# Fitting a nanobody to a Nocardia EthD domain-containing protein

A surface that mixes hydrocarbon side chains, positive charges and exposed backbone poses a chemical problem: a binder must cover the nonpolar parts without stranding polar groups away from water. The site on this EthD domain-containing protein from Nocardia was such a surface, assembled from helices, strands and loops.

Target sequence: MHLIVFSSPRAGMDEEYNTWYTEVHIPDMLEIPGVKSCTRLRAQPVGGQPPEFAYQADYDIDGDAGAVLKEIKDRSTDGRIRLSPSIDPAAMKVTVWESL

Starting nanobody sequence: QVQLVESGGGLVQAGGSLRLSCAASGFDNLDDRIAWFRRAPGKEREFVAYITVWLGYTEYTDSVKGRFTISRDHAKNTVSLQMNSLRPEDTAVYYCAKNDDMTSDDYPYWGQGTRVTVSA

Computed backbone of the complex, before any changes:
Amino acid sequence: MHLIVFSSPRAGMDEEYNTWYTEVHIPDMLEIPGVKSCTRLRAQPVGGQPPEFAYQADYDIDGDAGAVLKEIKDRSTDGRIRLSPSIDPAAMKVTVWESL
Amino acid sequence: QVQLVESGGGLVQAGGSLRLSCAASGFDNLDDRIAWFRRAPGKEREFVAYITVWLGYTEYTDSVKGRFTISRDHAKNTVSLQMNSLRPEDTAVYYCAKNDDMTSDDYPYWGQGTRVTVSA
């Protein structure tokens, strides 16, 4: 299973966002049972079209994706997942994928 | 199914306070958010504040910063707008709205509204 998060930071905050994502956010996410690893990707334009989102985080999930989503909700609520002011929540999409 | 019902509107003197509530359901996505908008008579609808339901990020329009606080209560499935230091300019119908899961900058889901009147 893969949890794939597409996102763009607030304008001009890419450095702060990427530093927080790597040094704070991914470690907090990896504390969740079943979150095995995260691969981060930066979008590249194709045919001159700007991408809808600037960044992608691909979490490799072992076991039930629903249980992981519940842990993310709980830990975001209680502060075990530390959030950044660089996030633009209007420019974020969370998706779940099954391996074929 | 998204359901939004506002309450808590009324008549209040300038400088007073009101607490609006939005009873909200149908939030399955981690990136879901609830916003408050308002419409004064003869004016366009304007953004007031939002909160991301699960992540807890908030935004406010400049004219309400420091006076209004948006919050959530997961046990009651409510989002509240605490409005302090009210001014006559805050007189409006207040609506809660939910973003579109497919486009994060659209609000296709709306409540019926609750009227707030601030007298001088």
């Amino acid at each position: 299973m893969h949890l794939i998060v597409f996102s763009s930071p607030r304008a001009g905050m890419d450095e702060e966002y990427n530093t927080w994502y790597t040094e704070v956010h991914i470690p907090d996410m990896l504390e969740i049972p079943g979150v095995k690893s995260c691969t981060r990707l930066r979008a590249q334009p194709v045919g001159g079209q700007p991408p809808e989102f600037a960044y992608q985080a691909d979490y490799d999930i072992d076991g039930d994706a629903g249980a992981v989503l519940k842990e993310i909700k709980d830990r975001s609520t209680d502060g075990r997942i530390r959030l950044s002011p660089s996030i633009d929540p209007a420019a974020m999409k969370v998706t779940v994928w099954e391996s074929l | 199914q998204v359901q939004l019902v506002e309450s808590g509107g009324g008549l209040v003197q300038a400088g007073g306070s009101l607490r609006l509530s939005c009873a909200a359901s149908g939030f399955d996505n981690l990136d879901d958010r609830i916003a408050w908008f308002r419409r004064a008579p003869g004016k366009e609808r304007e953004f007031v504040a939002y909160i991301t339901v699960w992540l807890g990020y908030t935004e406010y329009t400049d004219s309400v910063k420091g006076r209004f606080t948006i919050s959530r209560d997961h046990a009651k499935n409510t989002v509240s707008l605490q409005m302090n230091s009210l001014r006559p300019e805050d007189t409006a119908v207040y609506y809660c709205a939910k973003n579109d899961d497919m486009t994060s900058d659209d609000y296709p889901y709306w409540g019926q509204g609750t009227r707030v009147t601030v007298s001088a």

All structures and binding effects described here were predicted by a model, and none is an experimental finding. Each trial made substitutions in the best design so far, called the template. Numbering is sequential along each chain and follows no antibody scheme.

## Trial 1: D31→S and R33→G

In the binder's first recognition loop, CDR1, D31 grazed target M92, K93 and V94, while R33 rested on target A90. The predicted interface with D31→S and R33→G was worse than the template's. No reliable pose emerged, and the loss could not be assigned to either substitution.

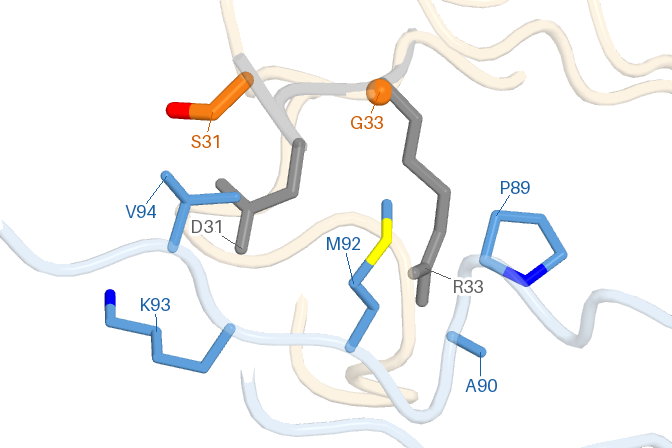
D31→S and R33→G overlaid on the template pose, with old side chains gray, new ones orange, and target residues, including A90 and V94, blue. Throughout, dashed lines are the polar contacts of just the one model drawn; the description keeps to bonds found in a majority of the models.

## Trial 2: W54→E

W54, in CDR2, lay against target K73. W54→E was instructive because it impaired predicted binding. The model could not place the variant with confidence. Although glutamate could in principle pair with lysine, a broad ring against the lysine's hydrocarbon stem was probably worth more.

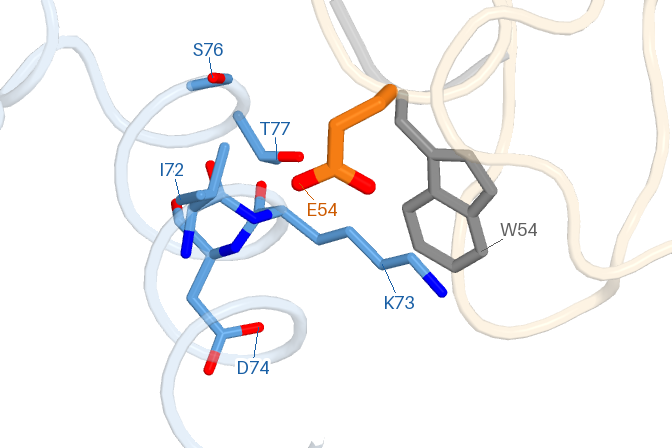
W54→E overlaid on the template pose, near target I72, K73 and D74.

## Trial 3: L30→Y

L30 of CDR1 nestled among target I72, K73 and V94. Under L30→Y, predicted binding was impaired. No dependable pose was found; perhaps the larger, rigid tyrosine fitted poorly between helix and strand.

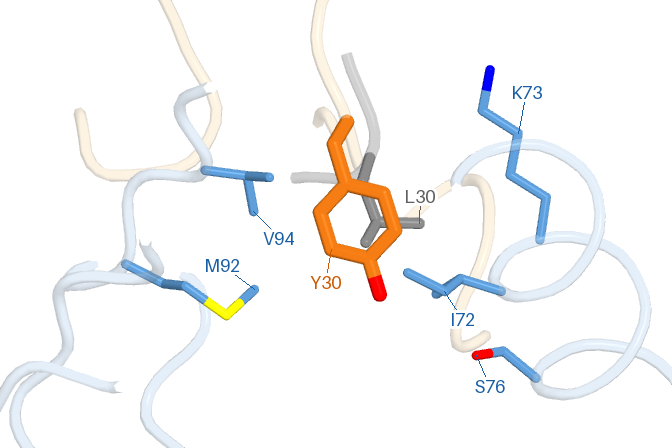
L30→Y overlaid on the template pose, near target I72, K73 and V94.

## Trial 4: D31→L

Binder D31 lightly touched the target strand from M92 to V94. Our calculations indicated that D31→L disfavored complex formation. The binder's placement became uncertain, possibly because leucine's side chain could offer the strand no hydrogen bond.

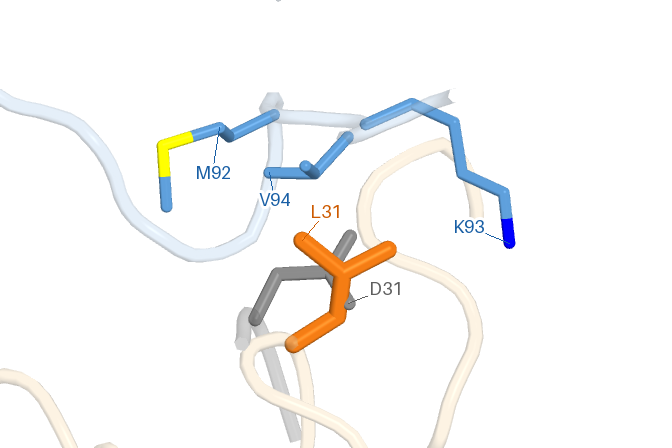
D31→L overlaid on the template pose, beside target M92, K93 and V94.

## Trial 5: L55→G

L55 of CDR2 leaned on target M92. According to the model, L55→G likely diminished binding. There was no convincing pose to inspect, but removing the side chain plausibly sacrificed hydrophobic contact and loosened the loop.

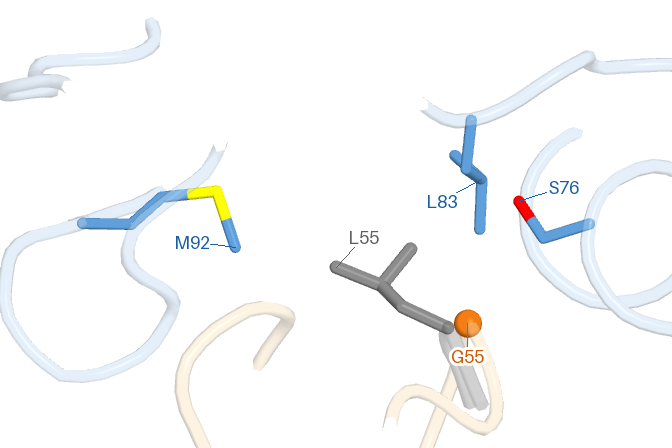
L55→G overlaid on the template pose, near target S76, L83 and M92.

## Trial 6: M102→H

M102, in CDR3, had no persistent target contact. When M102→H was examined, the result was a predicted gain in binding, and the variant became the template. Histidine found no regular partner either, so the contacts did not explain the gain.

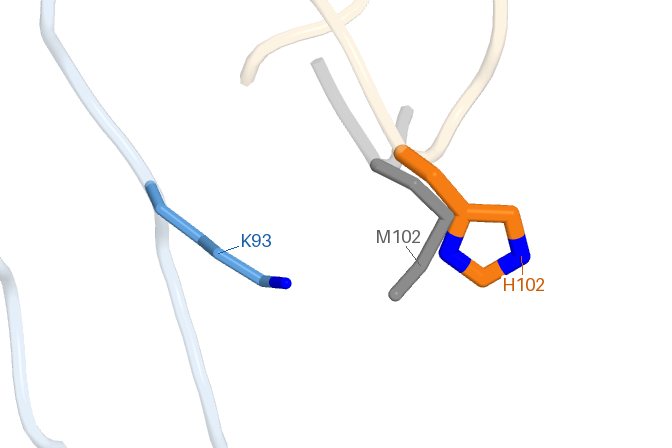
M102→H, shown with target K93.

## Trial 7: D31→N

In this template, binder D31 lay against target V94 and hydrogen-bonded to its backbone. The predicted interface with D31→N was far better, and the substitution was carried forward.

N31 kept both interactions and also packed against target K93. Elsewhere, binder framework residue R72 gained a hydrogen bond to target T77, while binder L30 lost its packing with target I72 and K73, as did binder L55 with target M92. Asparagine has nearly the shape of aspartate, but it is neutral and can donate as well as accept hydrogen bonds. It was probably cheaper to remove from water and better matched to the strand's backbone.

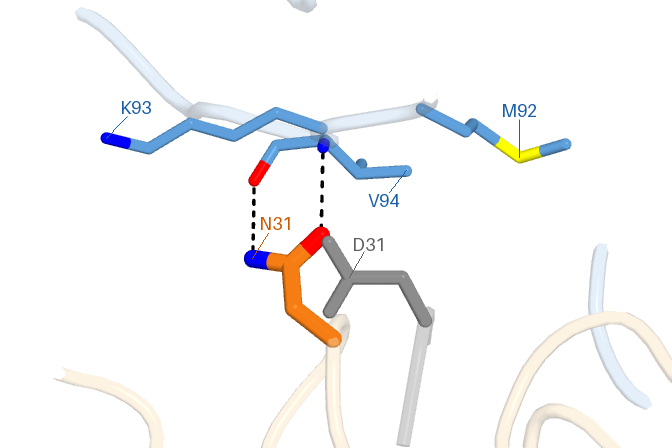
D31→N beside target M92, K93 and V94.

## Trial 8: G56→L

G56 of CDR2 just reached target L83. G56→L merited attention because it left predicted binding about the same, and it was not adopted. Leucine met target S76, binder T52 met target M92, and binder W54 exchanged target K73 for L3 and V5. The framework bond to target T77 disappeared, so gains and losses may have cancelled.

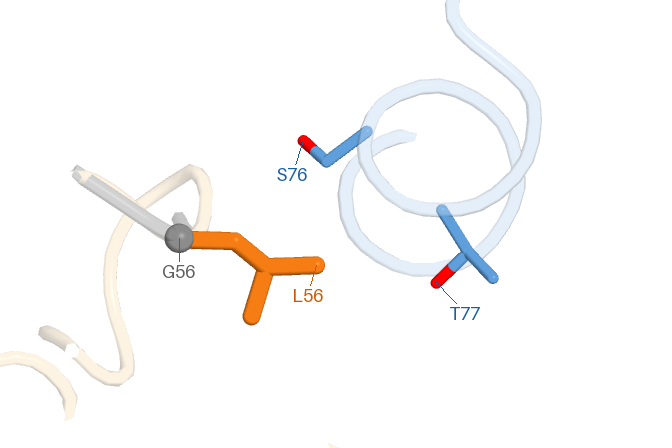
G56→L beside target S76 and T77.

## Trial 9: T52→A

T52 of CDR2 made only glancing contact with target P89. Under T52→A, predicted binding was severely impaired, and no trustworthy pose remained. So light a contact hardly explained the loss; threonine's hydroxyl and branching may instead have supported the loop's shape.

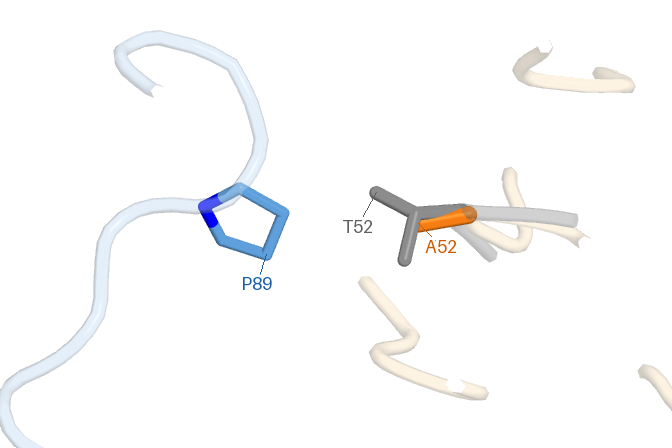
T52→A near target P89.

## Trial 10: W54→K

Binder W54 now covered both L69 and K73 of the target helix. Our calculations indicated that W54→K strongly disfavored complex formation. The pose was unresolved. Repulsion from target K73 was possible, but since glutamate had also fared poorly, loss of the large ring was the simpler explanation.

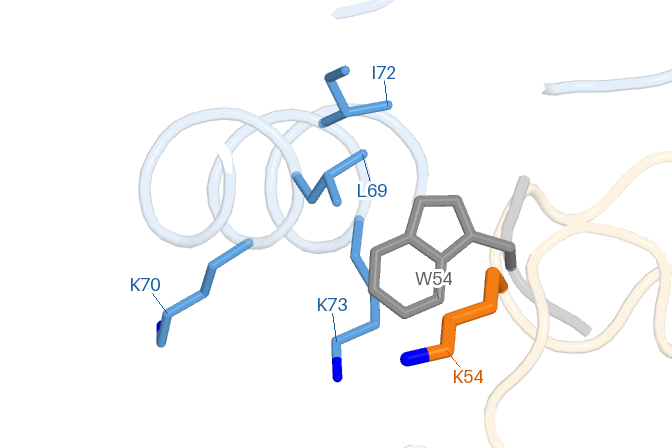
W54→K overlaid on the template pose, near target L69, K70 and K73.

## Trial 11: L55→F

Binder L55 now only brushed target I72, S76, L83 and M92. By the model's account, L55→F had little effect on binding, and the template stood. Phenylalanine settled against target I72, M92 and V94, so the ring apparently fitted, although closer packing brought no clear advantage.

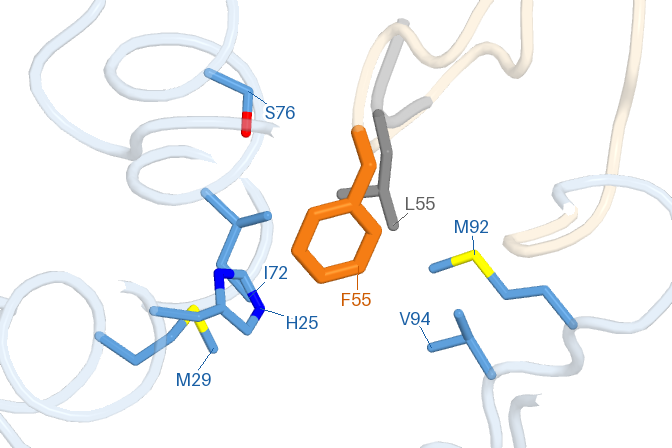
L55→F among target I72, M92 and V94.

## Trial 12: N31→H and R33→S

Binder N31 contacted target K93 and V94 and bonded to the latter's backbone, while binder R33 skimmed target A90. Examination of N31→H with R33→S showed approximate parity in predicted binding, and the template was retained. The nanobody adopted a different pose, with H31 against target L83 and S33 lacking a steady partner. The tie therefore did not show that histidine could do asparagine's job.

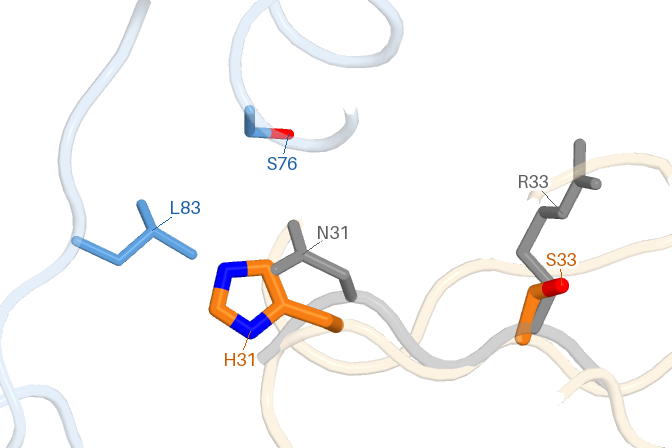
N31→H and R33→S near target S76 and L83, with the old binder overlaid on the new pose.

## Trial 13: E59→D

E59 of CDR2 formed a salt bridge with target R10. The computed interface with E59→D was worse than the template's. The bridge survived, so the contacts alone gave no explanation. Aspartate, shorter by a methylene group, may have reached the arginine with poorer geometry.

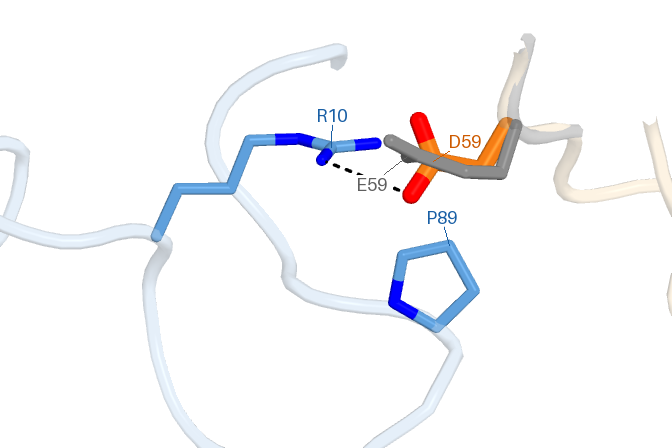
E59→D with target R10 and P89.

## Trial 14: Y50→L

Y50 of CDR2 rested on target P89 and hydrogen-bonded to the backbone of target A90. Y50→L was informative because it scarcely moved predicted binding; the template kept tyrosine. Leucine preserved the proline contact but lost the bond. Compensation may have come from binder T52 closing on target P89 and a new backbone hydrogen bond from binder T58 to target R10.

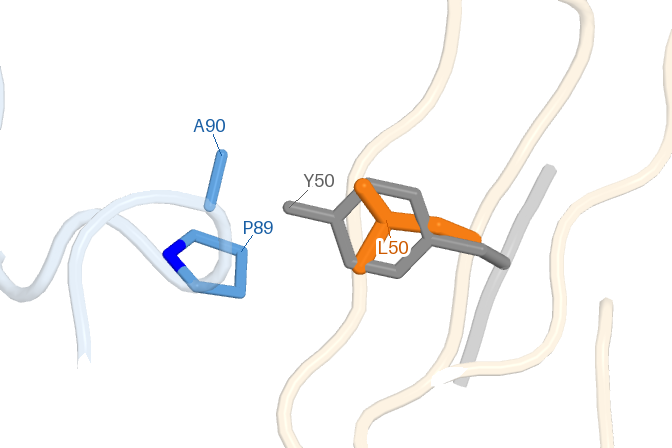
Y50→L beside target P89 and A90.

## Trial 15: R33→L and G56→L

Binder R33 and G56 made marginal contact with target A90 and L83, respectively. Under R33→L with G56→L, modelled binding was greatly impaired. L33 had no lasting partner, and L56 merely grazed target T77. The pose shifted, separating binder L30 from target L69 and costing binder N31 its contact with target K93 and its bond to target V94. Since G56→L alone had been neutral, R33→L or the combination was probably responsible.

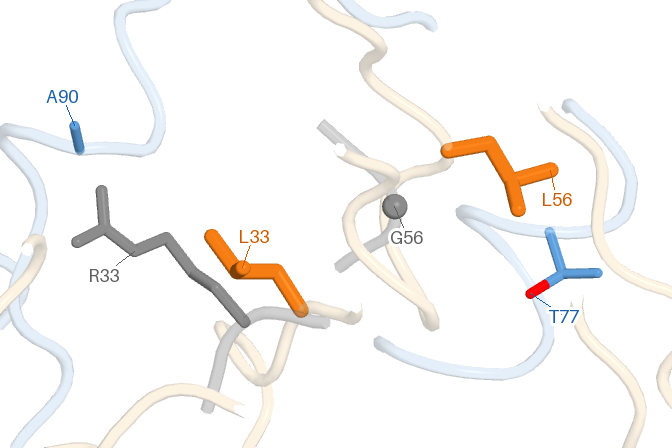
R33→L and G56→L with target T77 and A90.

## Trial 16: N31→F

Binder N31 lay along target K93 and V94, bonded to the strand's backbone. Our calculations indicated that N31→F disfavored complex formation. In a shifted pose, the ring covered target M92 and V94 without that bond. Binder L30 moved from target L69 and V94 to I72 and K73, binder D28 gained a backbone hydrogen bond to target K73, and binder Y50 lost its bond to target A90. The new contacts apparently did not repay the losses.

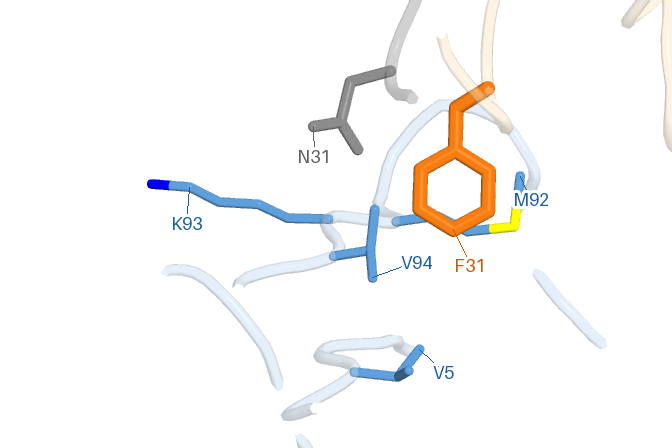
N31→F near target V5, M92, K93 and V94.

## Trial 17: N31→Y

The template still held N31, with its hydrogen bond to target V94. According to the model, N31→Y sharply diminished binding. Tyrosine touched target V94 without bonding to it. Binder D28 again bonded to target K73, but binder L30 traded target L69 for I72, and the framework bond to target T77 was lost. A hydroxyl at the far end of a ring seemed a poor replacement for a compact amide.

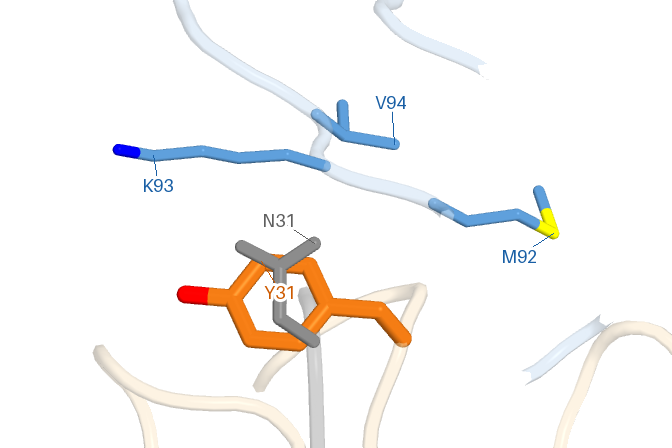
N31→Y beside target M92, K93 and V94.

## Trial 18: T52→G

Binder T52 sat at the fringe of target P89. When T52→G was examined, the result was a large predicted loss in binding. Glycine made no consistent contact. Binder R33 gained a hydrogen bond to the backbone of target P89, and at target T77, packing by binder H74 replaced the bond from binder R72. As with alanine, the result suggested a structural role for threonine.

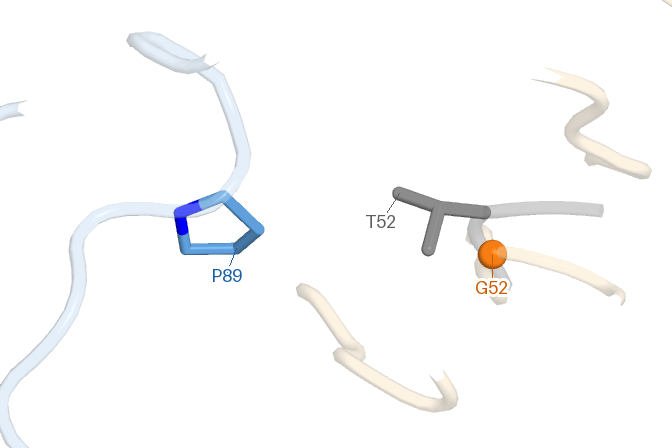
T52→G near target P89.

## Trial 19: L55→F and H102→M

Binder L55 loosely bordered target I72, S76, L83 and M92, whereas binder H102 had no stable partner. The predicted interface with L55→F and H102→M was better, and this variant became the template.

F55 packed against target I72 and M92, and the restored M102 also reached target M92. Binder T103 gained contact with target F53, although binder Y50 lost its bond to target A90. L55→F alone had been neutral, and histidine had outperformed methionine in the starting design. The preference at position 102 thus seemed to depend on context, perhaps because phenylalanine and methionine could together enclose target M92.

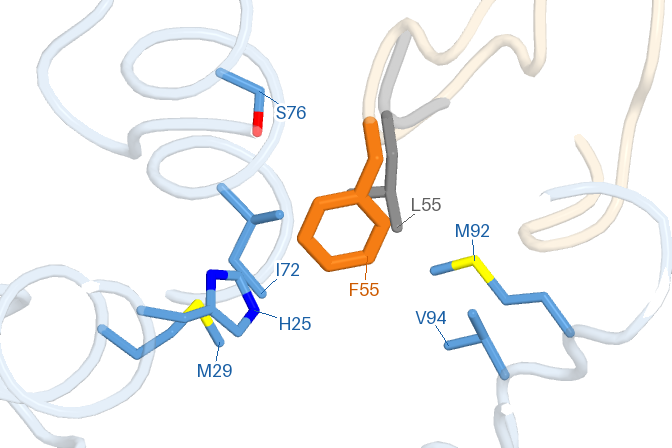
L55→F with target I72, M92 and V94.

## The resulting design

The design from trial 19 was the best overall, with far better predicted binding than the start. It differed from the start only by D31→N and L55→F, since position 102 had returned to methionine.

Final nanobody sequence: QVQLVESGGGLVQAGGSLRLSCAASGFDNLNDRIAWFRRAPGKEREFVAYITVWFGYTEYTDSVKGRFTISRDHAKNTVSLQMNSLRPEDTAVYYCAKNDDMTSDDYPYWGQGTRVTVSA

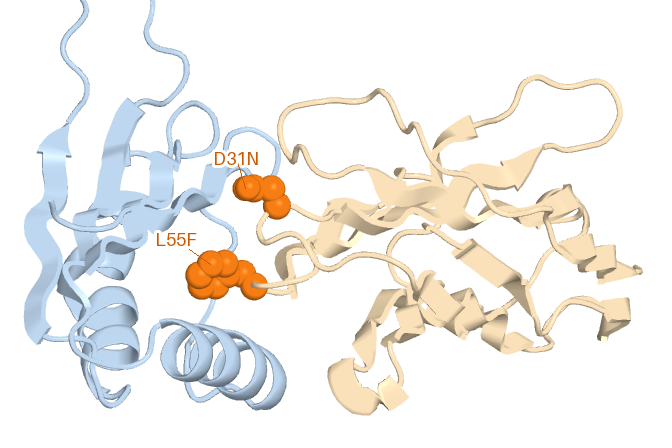
The final complex, with the target pale blue, the binder pale orange, and the side chains from D31→N and L55→F as orange spheres.

## What this target wants from a binder

The predictions favored hydrophobic coverage secured by well-placed polar groups. In the confidently modelled final interface, the compact, neutral amide of binder N31 bonded to the backbone of target V94. Beside it, binder L30 bridged target L69 and V94, and the broad ring of binder W54 covered target L69 and K73. Binder F55, Y57 and M102 gathered around target M92, with Y57 also spanning target L83, I87 and P89, although that tyrosine was never varied.

The model preferred glutamate's reach at binder position 59, opposite target R10, and threonine at position 52 despite its sparse contact. Either tyrosine or leucine at position 50 served against target P89. Binder R72, H74 and T103 added untested contacts with target T77, K73 and F53, respectively.

The predictions argued against charge at binder position 54, tyrosine at 30, and leucine, phenylalanine or tyrosine at 31. They also disfavored shortening the side chains at 52, 55 and 59.